Mutations in a minibinder against a PsbP C-terminal domain-containing protein

The target is a PsbP C-terminal domain-containing protein from Nocardioides gansuensis.

Target sequence: MAATAACVVLLGGCTSGGADGPPAGVPGGETATTEADSVAPTSEPNEGTPSVEPADGKLYEMESSRFRLPKKWYVTSGSASGQMAAYALPSLTMTARDWPDLASETEYMAAETLKERQKGGKYRRVEDIELPICSAYQIVGHNRADDEYEIVVGCTARGRQYHYSFATGEGGDEVIRPVMESIFASMEWD

Starting binder sequence: MRRGNVTREEAIEELEILRELFRRRGALDFFERRRRRLERNGISDPLAYEFFLVIYEDMLANR

Structure prediction before any mutation:
């Protein structure tokens, strides 16, 4: 029995992050993209429950997927790289990756992402999110150095890696989760 | 200025310029925190440049 390790895959999932906070001057948009339906702490195996309305702002096209951002979000231009970043005042940030990956498995990505995030904050894996293309891991927590709450969602499917990070520097899950859900509700995968 | 035409080398130089512009507006902590977050999520230098450029231009245009 040989062996093993046949790792034909590049093990990704660990990256350095950036600072998060609003620019001085114009504190655009409310951080509460919620519609006042409150931050009910849904326990999240949310099959069959009402979801938030899909985001209806700018359409963003990625290599194999597309989604809308809420209004008053600013997004990087040009996305042929399979990456994007977006921001809304005062402290909301999103990043997304959609690029080829023929060998990674979702569970491996989840374990490595959790391990990496736990180095800088109190993070835990919670119930997976069901996306049309996959059952995606969900990791939530608070990054100490940047003082932000973050939800990280990802999977591999159809020969590709999908990775989404959503964060807020003010408030926590009740602020960023409706935003994440509205973006996912607008999302389509090839 | 056109986004999307920036090489990696140009982006590195422009990020240093943007960092100083953010510092002058009292937003250095904002810049550094976002930069770390983008790096943590594997965002390339050209895209990080565009991210900060968009924010900076919005700051100039909207007060």
């Amino acid at each position: 029995m040989a062996a093993t390790a046949a790792c034909v895959v590049l093990l990704g999932g660990c990256t350095s992050g950036g600072a998060d906070g609003p620019p001085a001057g114009v504190p655009g948009g409310e951080t509460a993209t919620t519609e006042a339906d409150s931050v009910a702490p849904t326990s999240e195996p949310n099959e069959g429950t009402p979801s938030v309305e899909p985001a209806d702002g700018k359409l963003y096209e990625m290599e194999s997927s597309r989604f809308r951002l809420p209004k008053k979000w600013y997004v990087t231009s040009g996305s042929a790289s399979g990456q994007m970043a977006a921001y809304a005042l005062p402290s909301l940030t999103m990043t997304a990756r959609d690029w080829p990956d023929l060998a990674s498995e979702t569970e491996y990505m989840a374990a490595e992402t959790l391990k990496e995030r736990q180095k800088g904050g109190k993070y835990r894996r919670v119930e997976d999110i069901e996306l049309p293309i996959c059952s995606a891991y969900q990791i939530v927590g608070h990054n100490r150095a940047d003082d932000e709450y973050e939800i990280v969602v990802g999977c591999t499917a159809r020969g590709r890696q999908y990775h989404y990070s959503f964060a807020t520097g003010e408030g926590g899950d009740e602020v960023i989760r409706p935003v994440m859900e509205s973006i996912f509700a607008s999302m389509e995968w090839d | 200025m056109r986004r999307g035409n920036v090489t990696r080398e140009e982006a590195i130089e422009e990020l240093e310029i943007l960092r100083e512009l953010f510092r002058r507006r009292g937003a250095l902590d904002f810049f550094e925190r976002r930069r770390r977050r983008l790096e943590r999520n594997g965002i390339s230098d050209p895209l990080a440049y565009e991210f900060f450029l968009v924010i900076y231009e919005d700051m100039l245009a909207n007060r």

All structures and outcomes here are computed predictions, and none has been confirmed by experiment.

The first trial combines Arg35Met and Leu47Met. Arg35, in the binder's second helix, has no lasting contact with the target, while Leu47, in the third, rests against the target's Thr76 and Gln83. The pair is predicted to be strongly deleterious. The variant cannot be placed reliably on the target. Flexible methionine may fit less snugly than leucine, but either mutation could be responsible.

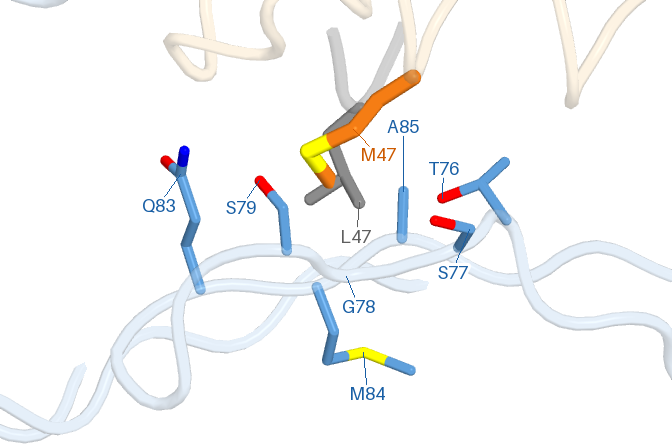
Leu47Met near the target's Thr76, Gln83 and Met84, with the old side chain gray, the new one orange and target residues blue. Only one of the repeated predictions is pictured each time, with dashes for its possible hydrogen bonds; only those that persist from model to model count as bonds in the text.

The second trial makes Glu32Phe, at a site in the second helix that has no regular partner on the target. It is predicted to diminish binding sharply. No dependable binding arrangement emerges, and since the glutamate had no steady target contact to lose, the contacts leave this unexplained.

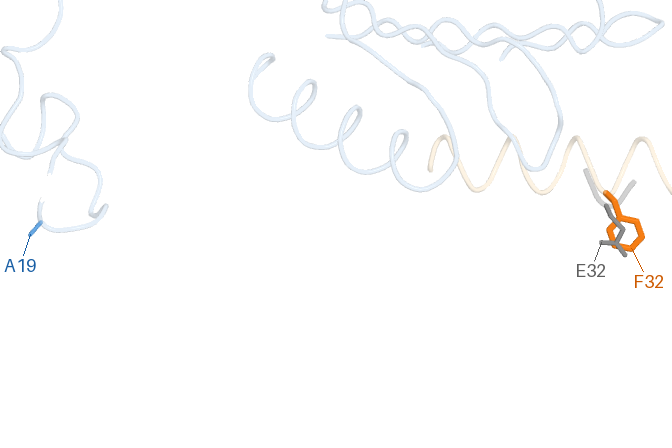
Glu32Phe, with the target's Ala19.

The third trial pairs Arg37Gln with Asn41Asp, both in the second helix. Arg37 lies against the target's Thr93 and forms a salt bridge with Glu148. Asn41 touches the target's Thr95 and hydrogen bonds to Arg117, His163 and, through its backbone, Arg97. This variant is inferior by the score, and its position on the target is uncertain. Removing a positive charge and adding a negative one may be unfavorable near the acidic Glu148.

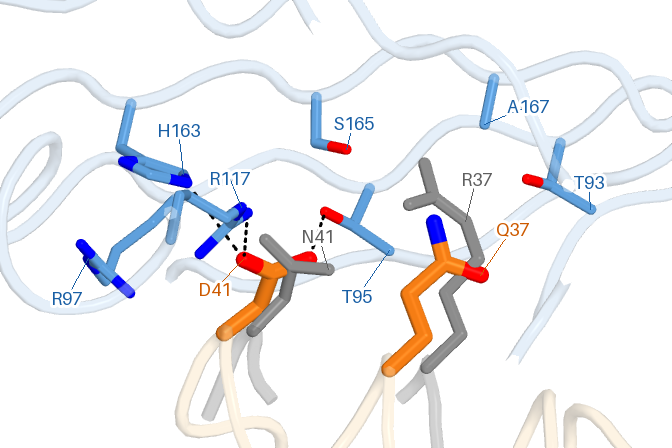
Arg37Gln and Asn41Asp, with target residues including Thr93, Thr95, Arg117 and His163.

The fourth trial brings together Glu32Leu and Ile43Tyr. Ile43, in the loop between the binder's second and third helices, touches the target's Thr95, whereas Glu32 has no steady partner. Binding is predicted to be greatly impaired, and no convincing complex forms. Tyrosine may be too bulky for the loop site, though a hydrophobic replacement for Glu32 has already proved costly alone.

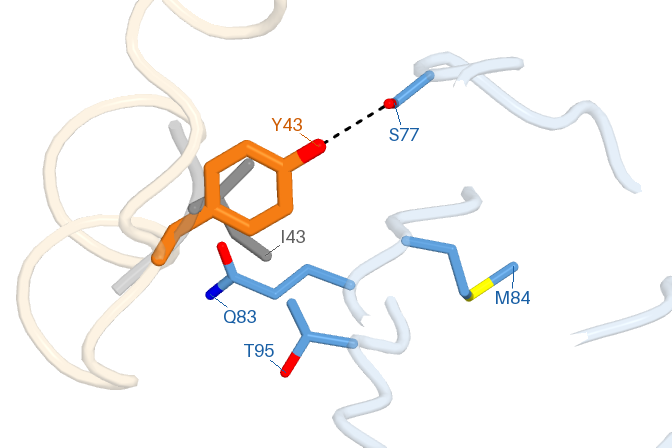
Ile43Tyr, with the target's Ser77, Gln83, Met84 and Thr95.

The fifth trial makes Asp45Tyr in the third helix, where the aspartate has no persistent target contact. The mutation is predicted to be beneficial and is carried forward. The tyrosine makes no steady contact either, but the binder shifts: its Asn41 gains a hydrogen bond to the target's Thr95, its Glu50 settles against Ser77, and its Arg40 loses a salt bridge with Glu148. Any benefit is presumably indirect.

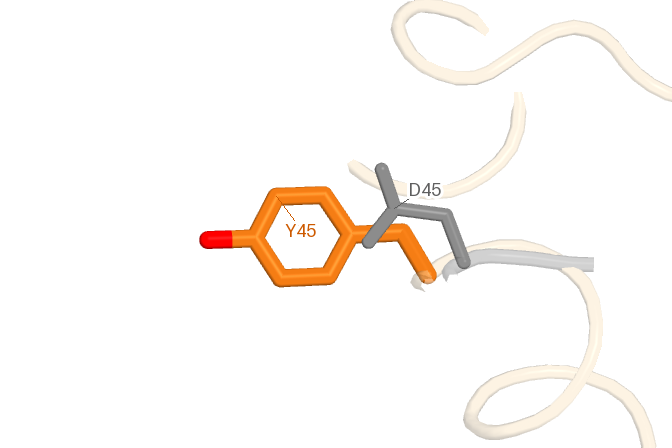
Asp45Tyr, with no target residue near enough to be drawn.

The sixth trial combines Arg37Ser and Arg40Tyr in the second helix. Arg37 now touches the target's Thr93 and Ala167 and forms salt bridges with Glu148 and Glu150, while Arg40 lies against the like-charged target Arg117. The variant is far inferior by the score to the best design so far, and has no well-defined placement. Serine is probably too small to cover the surface beneath position 37, and two positive charges vanish beside an acidic patch, but these effects cannot be separated.

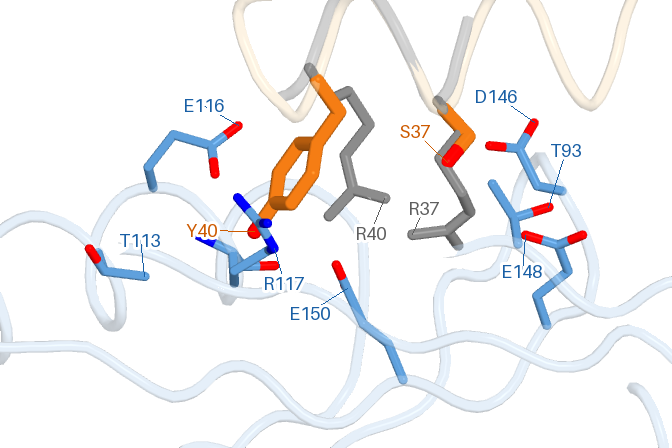
Arg37Ser and Arg40Tyr laid onto the earlier design's pose, with target residues including Thr93, Arg117, Glu148 and Glu150.

The seventh trial makes Phe30Glu, replacing a ring in the second helix that leans on the target's Tyr87. This is predicted to impair binding. The glutamate only grazes the target's Pro90 and Ser91. Some contacts appear elsewhere, but the binder's Arg34 loses a salt bridge with the target's Glu148, and Asn41 its hydrogen bond to Thr95. A carboxylate is likely a poor substitute for aromatic packing.

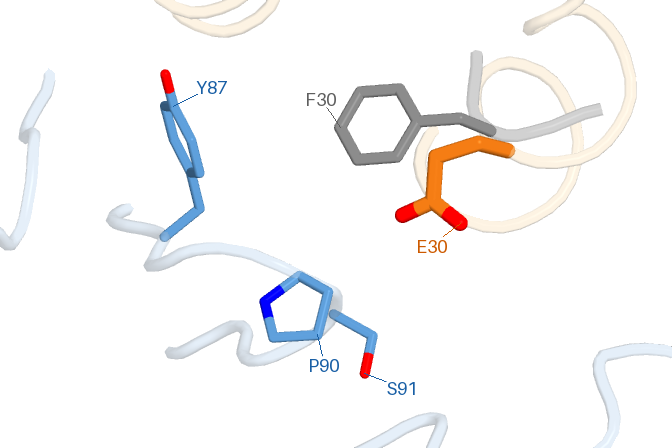
Phe30Glu, with the target's Tyr87, Pro90 and Ser91.

The eighth trial pairs Arg34Met with Asn41Gly. Arg34, in the second helix, hydrogen bonds to the target's Thr93 and forms a salt bridge with Glu148, while Asn41 hydrogen bonds to Thr95, Arg117, Ser165 and Arg97. Together the mutations are predicted to be deleterious. The binder shifts, its methionine meets the target's Tyr87, and its glycine keeps only the backbone bond to Arg97. The loss of polar anchors at both positions is a plausible cause.

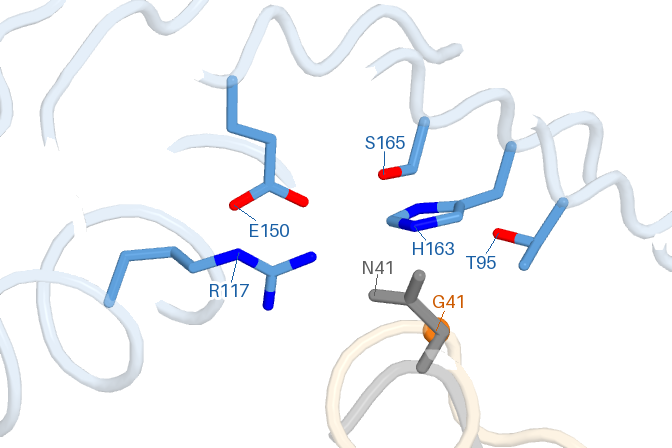
Asn41Gly, with target residues including Thr95, Arg117 and Ser165.

The ninth trial makes Ile43Thr, at the loop position that now touches the target's Gln83 and Thr95. A large loss of binding is predicted, and the complex becomes uncertain. Threonine keeps isoleucine's branched shape but is smaller and carries a hydroxyl, which suggests that the site needs nonpolar character.

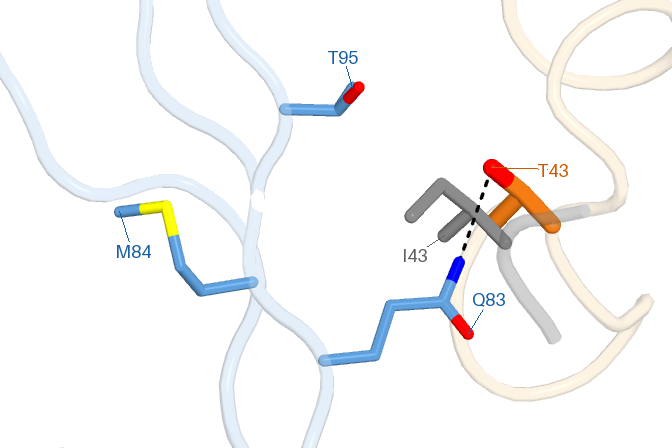
Ile43Thr, with the target's Gln83, Met84 and Thr95.

The tenth trial makes Phe51His in the third helix, where the phenyl ring covers the target's Thr76, Ala85, Ala86 and Tyr87. The mutation is predicted to diminish binding greatly. Histidine touches the same residues, but the binder's Glu50 loses its hydrogen bonds to the target's Ser77, and Asn41 its bond to Thr95. A polar ring probably gains less from burial against this largely nonpolar surface.

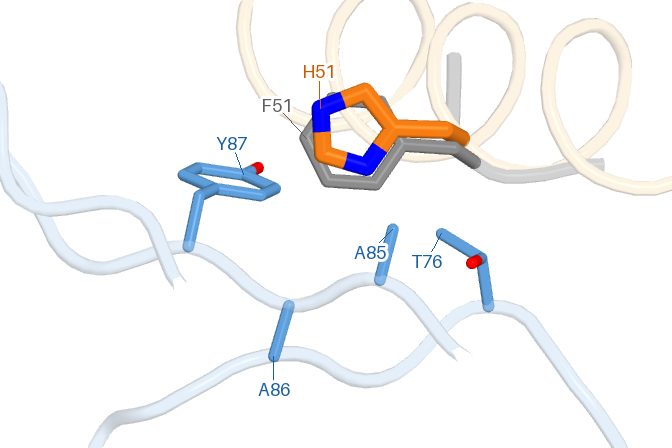
Phe51His, with the target's Thr76, Ala85, Ala86 and Tyr87.

The eleventh trial makes Arg37Phe, replacing the arginine that touches the target's Thr93 and Ala167 and pairs with Glu148 and Glu150. It is predicted to boost binding substantially and joins Asp45Tyr in the best design so far. The ring spreads across the target's Thr93, Thr95, Glu150, Ser165, Phe166 and Ala167, while the binder's Arg40 regains its salt bridge with Glu148. Small side chains on these strands seem to leave room for a flat hydrophobic group, with a neighboring arginine serving the acidic residues.

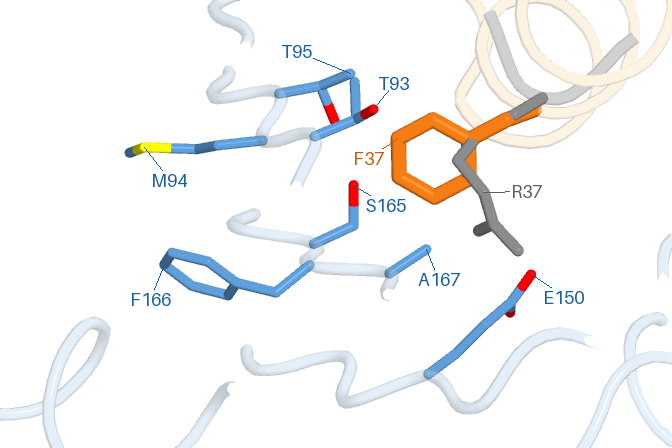
Arg37Phe, with target residues including Thr93, Thr95, Ser165, Phe166 and Ala167.

The twelfth trial combines Ile43Val and Val54Asn. Ile43 touches the target's Gln83 and Thr95, and Val54, in the third helix, sits against Tyr74. By the score, the variant is inferior. Val43 retains only Thr95, and Asn54 merely brushes the target's Val75 and Thr76. The binder's Phe30 also parts from the target's Tyr87, and Phe37 from Phe166. Either mutation might loosen the hydrophobic packing.

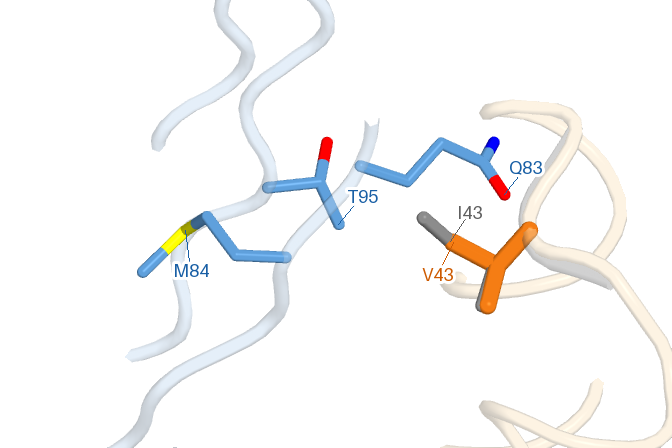
Ile43Val, with the target's Gln83, Met84 and Thr95.

The thirteenth trial makes Ile43Val alone, shortening the side chain that meets the target's Gln83 and Thr95. It is predicted to be neutral, and isoleucine stays. Valine again touches only Thr95, which apparently suffices, pointing to Val54Asn as the likely liability in the preceding pair. Valine and threonine are similar in size, so polarity probably explains their different outcomes, although they are tested in different backgrounds.

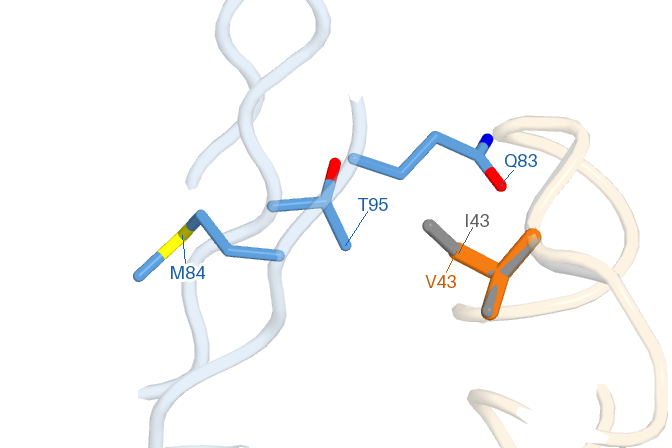
Ile43Val as a single mutation, with the target's Gln83, Met84 and Thr95.

The fourteenth trial returns to Phe51His, now with Phe37 present and with Phe51 reaching the target's Thr93 as well as Thr76, Ala85, Ala86 and Tyr87. The mutation is predicted to be severely deleterious. Histidine misses Thr93, and the binder's Glu50 loses its hold on the target's Thr76 and the Ser77 backbone. Similar results in both backgrounds suggest that this site needs hydrophobicity as well as a ring shape.

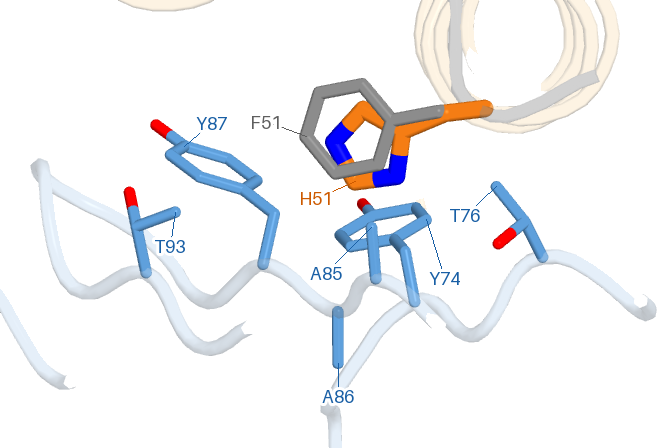
Phe51His, with target residues including Thr76, Ala85, Tyr87 and Thr93.

The fifteenth trial makes Phe37Lys, replacing the ring that spans the target's strands from Thr93 and Thr95 to Ala167. This is predicted to impair binding markedly. Lysine forms a salt bridge with the target's Glu148 but keeps only Thr93 among the ring's partners, and the binder's Arg40 loses a salt bridge with Glu150. As with arginine, charge pairing here appears to be worth less than broad nonpolar contact.

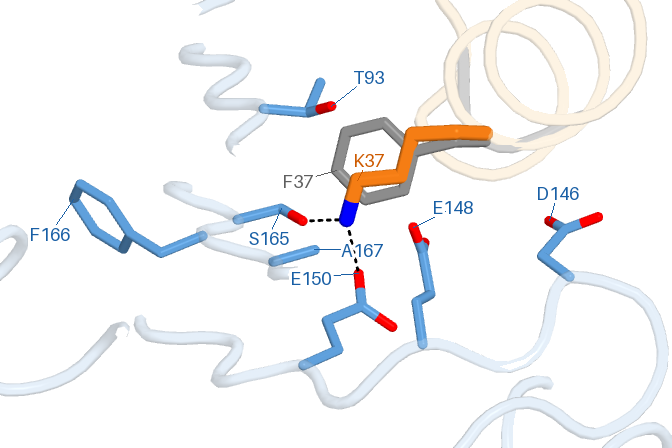
Phe37Lys, with target residues including Thr93, Glu148, Glu150 and Ala167.

The sixteenth trial makes Asn41Asp alone. The asparagine touches the target's Thr95 and hydrogen bonds to Arg117, Ser165 and Arg97. The variant is inferior by the score. Aspartate nevertheless hydrogen bonds to the target's Thr95, His163, Ser165 and Arg97 and forms a salt bridge with Arg117, while the binder's Arg40 loses its bridge to Glu148. The contacts alone do not explain the result, but partly burying a charge may cost more than the new bonds return.

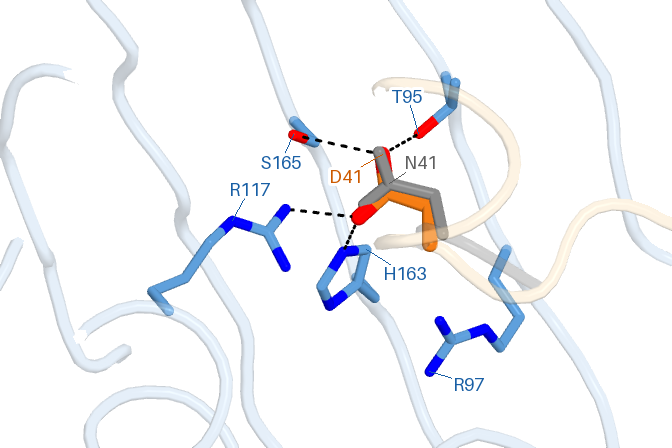
Asn41Asp, with the target's Thr95, Arg97, Arg117, His163 and Ser165.

The seventeenth trial pairs Ile55Met with Asp58Leu in the third helix. Ile55 touches the target's Tyr87, and Asp58 lies against Tyr74 and hydrogen bonds to it. The pair is predicted to improve binding and is kept. Met55 still meets Tyr87, and Leu58 contacts both tyrosines, although the binder's Val54 loses touch with Tyr74. Nonpolar packing against these rings may outweigh the lost hydrogen bond, but neither mutation can be credited alone.

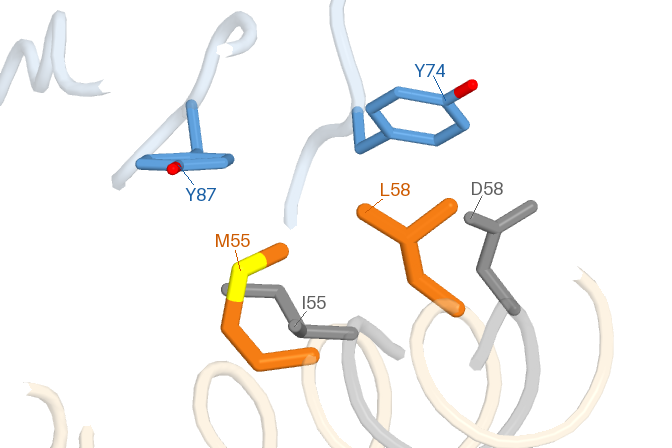
Ile55Met and Asp58Leu, with the target's Tyr74 and Tyr87.

The best design overall carries Arg37Phe, Asp45Tyr, Ile55Met and Asp58Leu. It is far superior to the starting design by the score, and its interface is predicted with confidence.

Final binder sequence: MRRGNVTREEAIEELEILRELFRRRGALDFFERRRRFLERNGISYPLAYEFFLVMYELMLANR

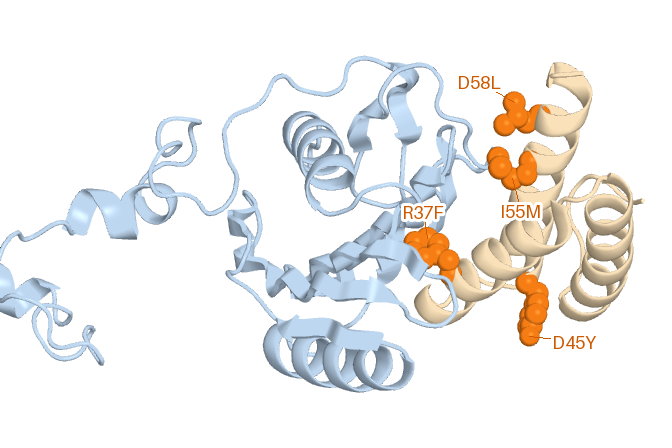
The whole final complex, with the target pale blue, the binder pale orange and the side chains that differ from the start as orange spheres.

For this target, the predictions favor a hydrophobic center built on the binder's Phe37, over the target's Thr93, Thr95 and Ala167, and Phe51, over Ala85, Ala86 and Tyr87. They also favor nonpolar side chains around the target's Tyr74 and Tyr87, supplied by Phe30 and the Met55 and Leu58 pair, and isoleucine or valine at binder position 43 against Thr95. Tyr45 appears to help indirectly.

Polar contacts complete the modelled interface. The binder's neutral Asn41 hydrogen bonds to the target's Arg117 and Ser165, and its Glu50 to Ser77, while Arg34, Arg36 and Arg40 meet the acidic patch formed by the target's Asp146, Glu148 and Glu150. The predictions disfavor a charge at binder positions 30, 37 or 41, a polar side chain at 43, 51 and probably 54, and phenylalanine at 32, even where the replacement offers a new salt bridge or the original residue makes no steady contact.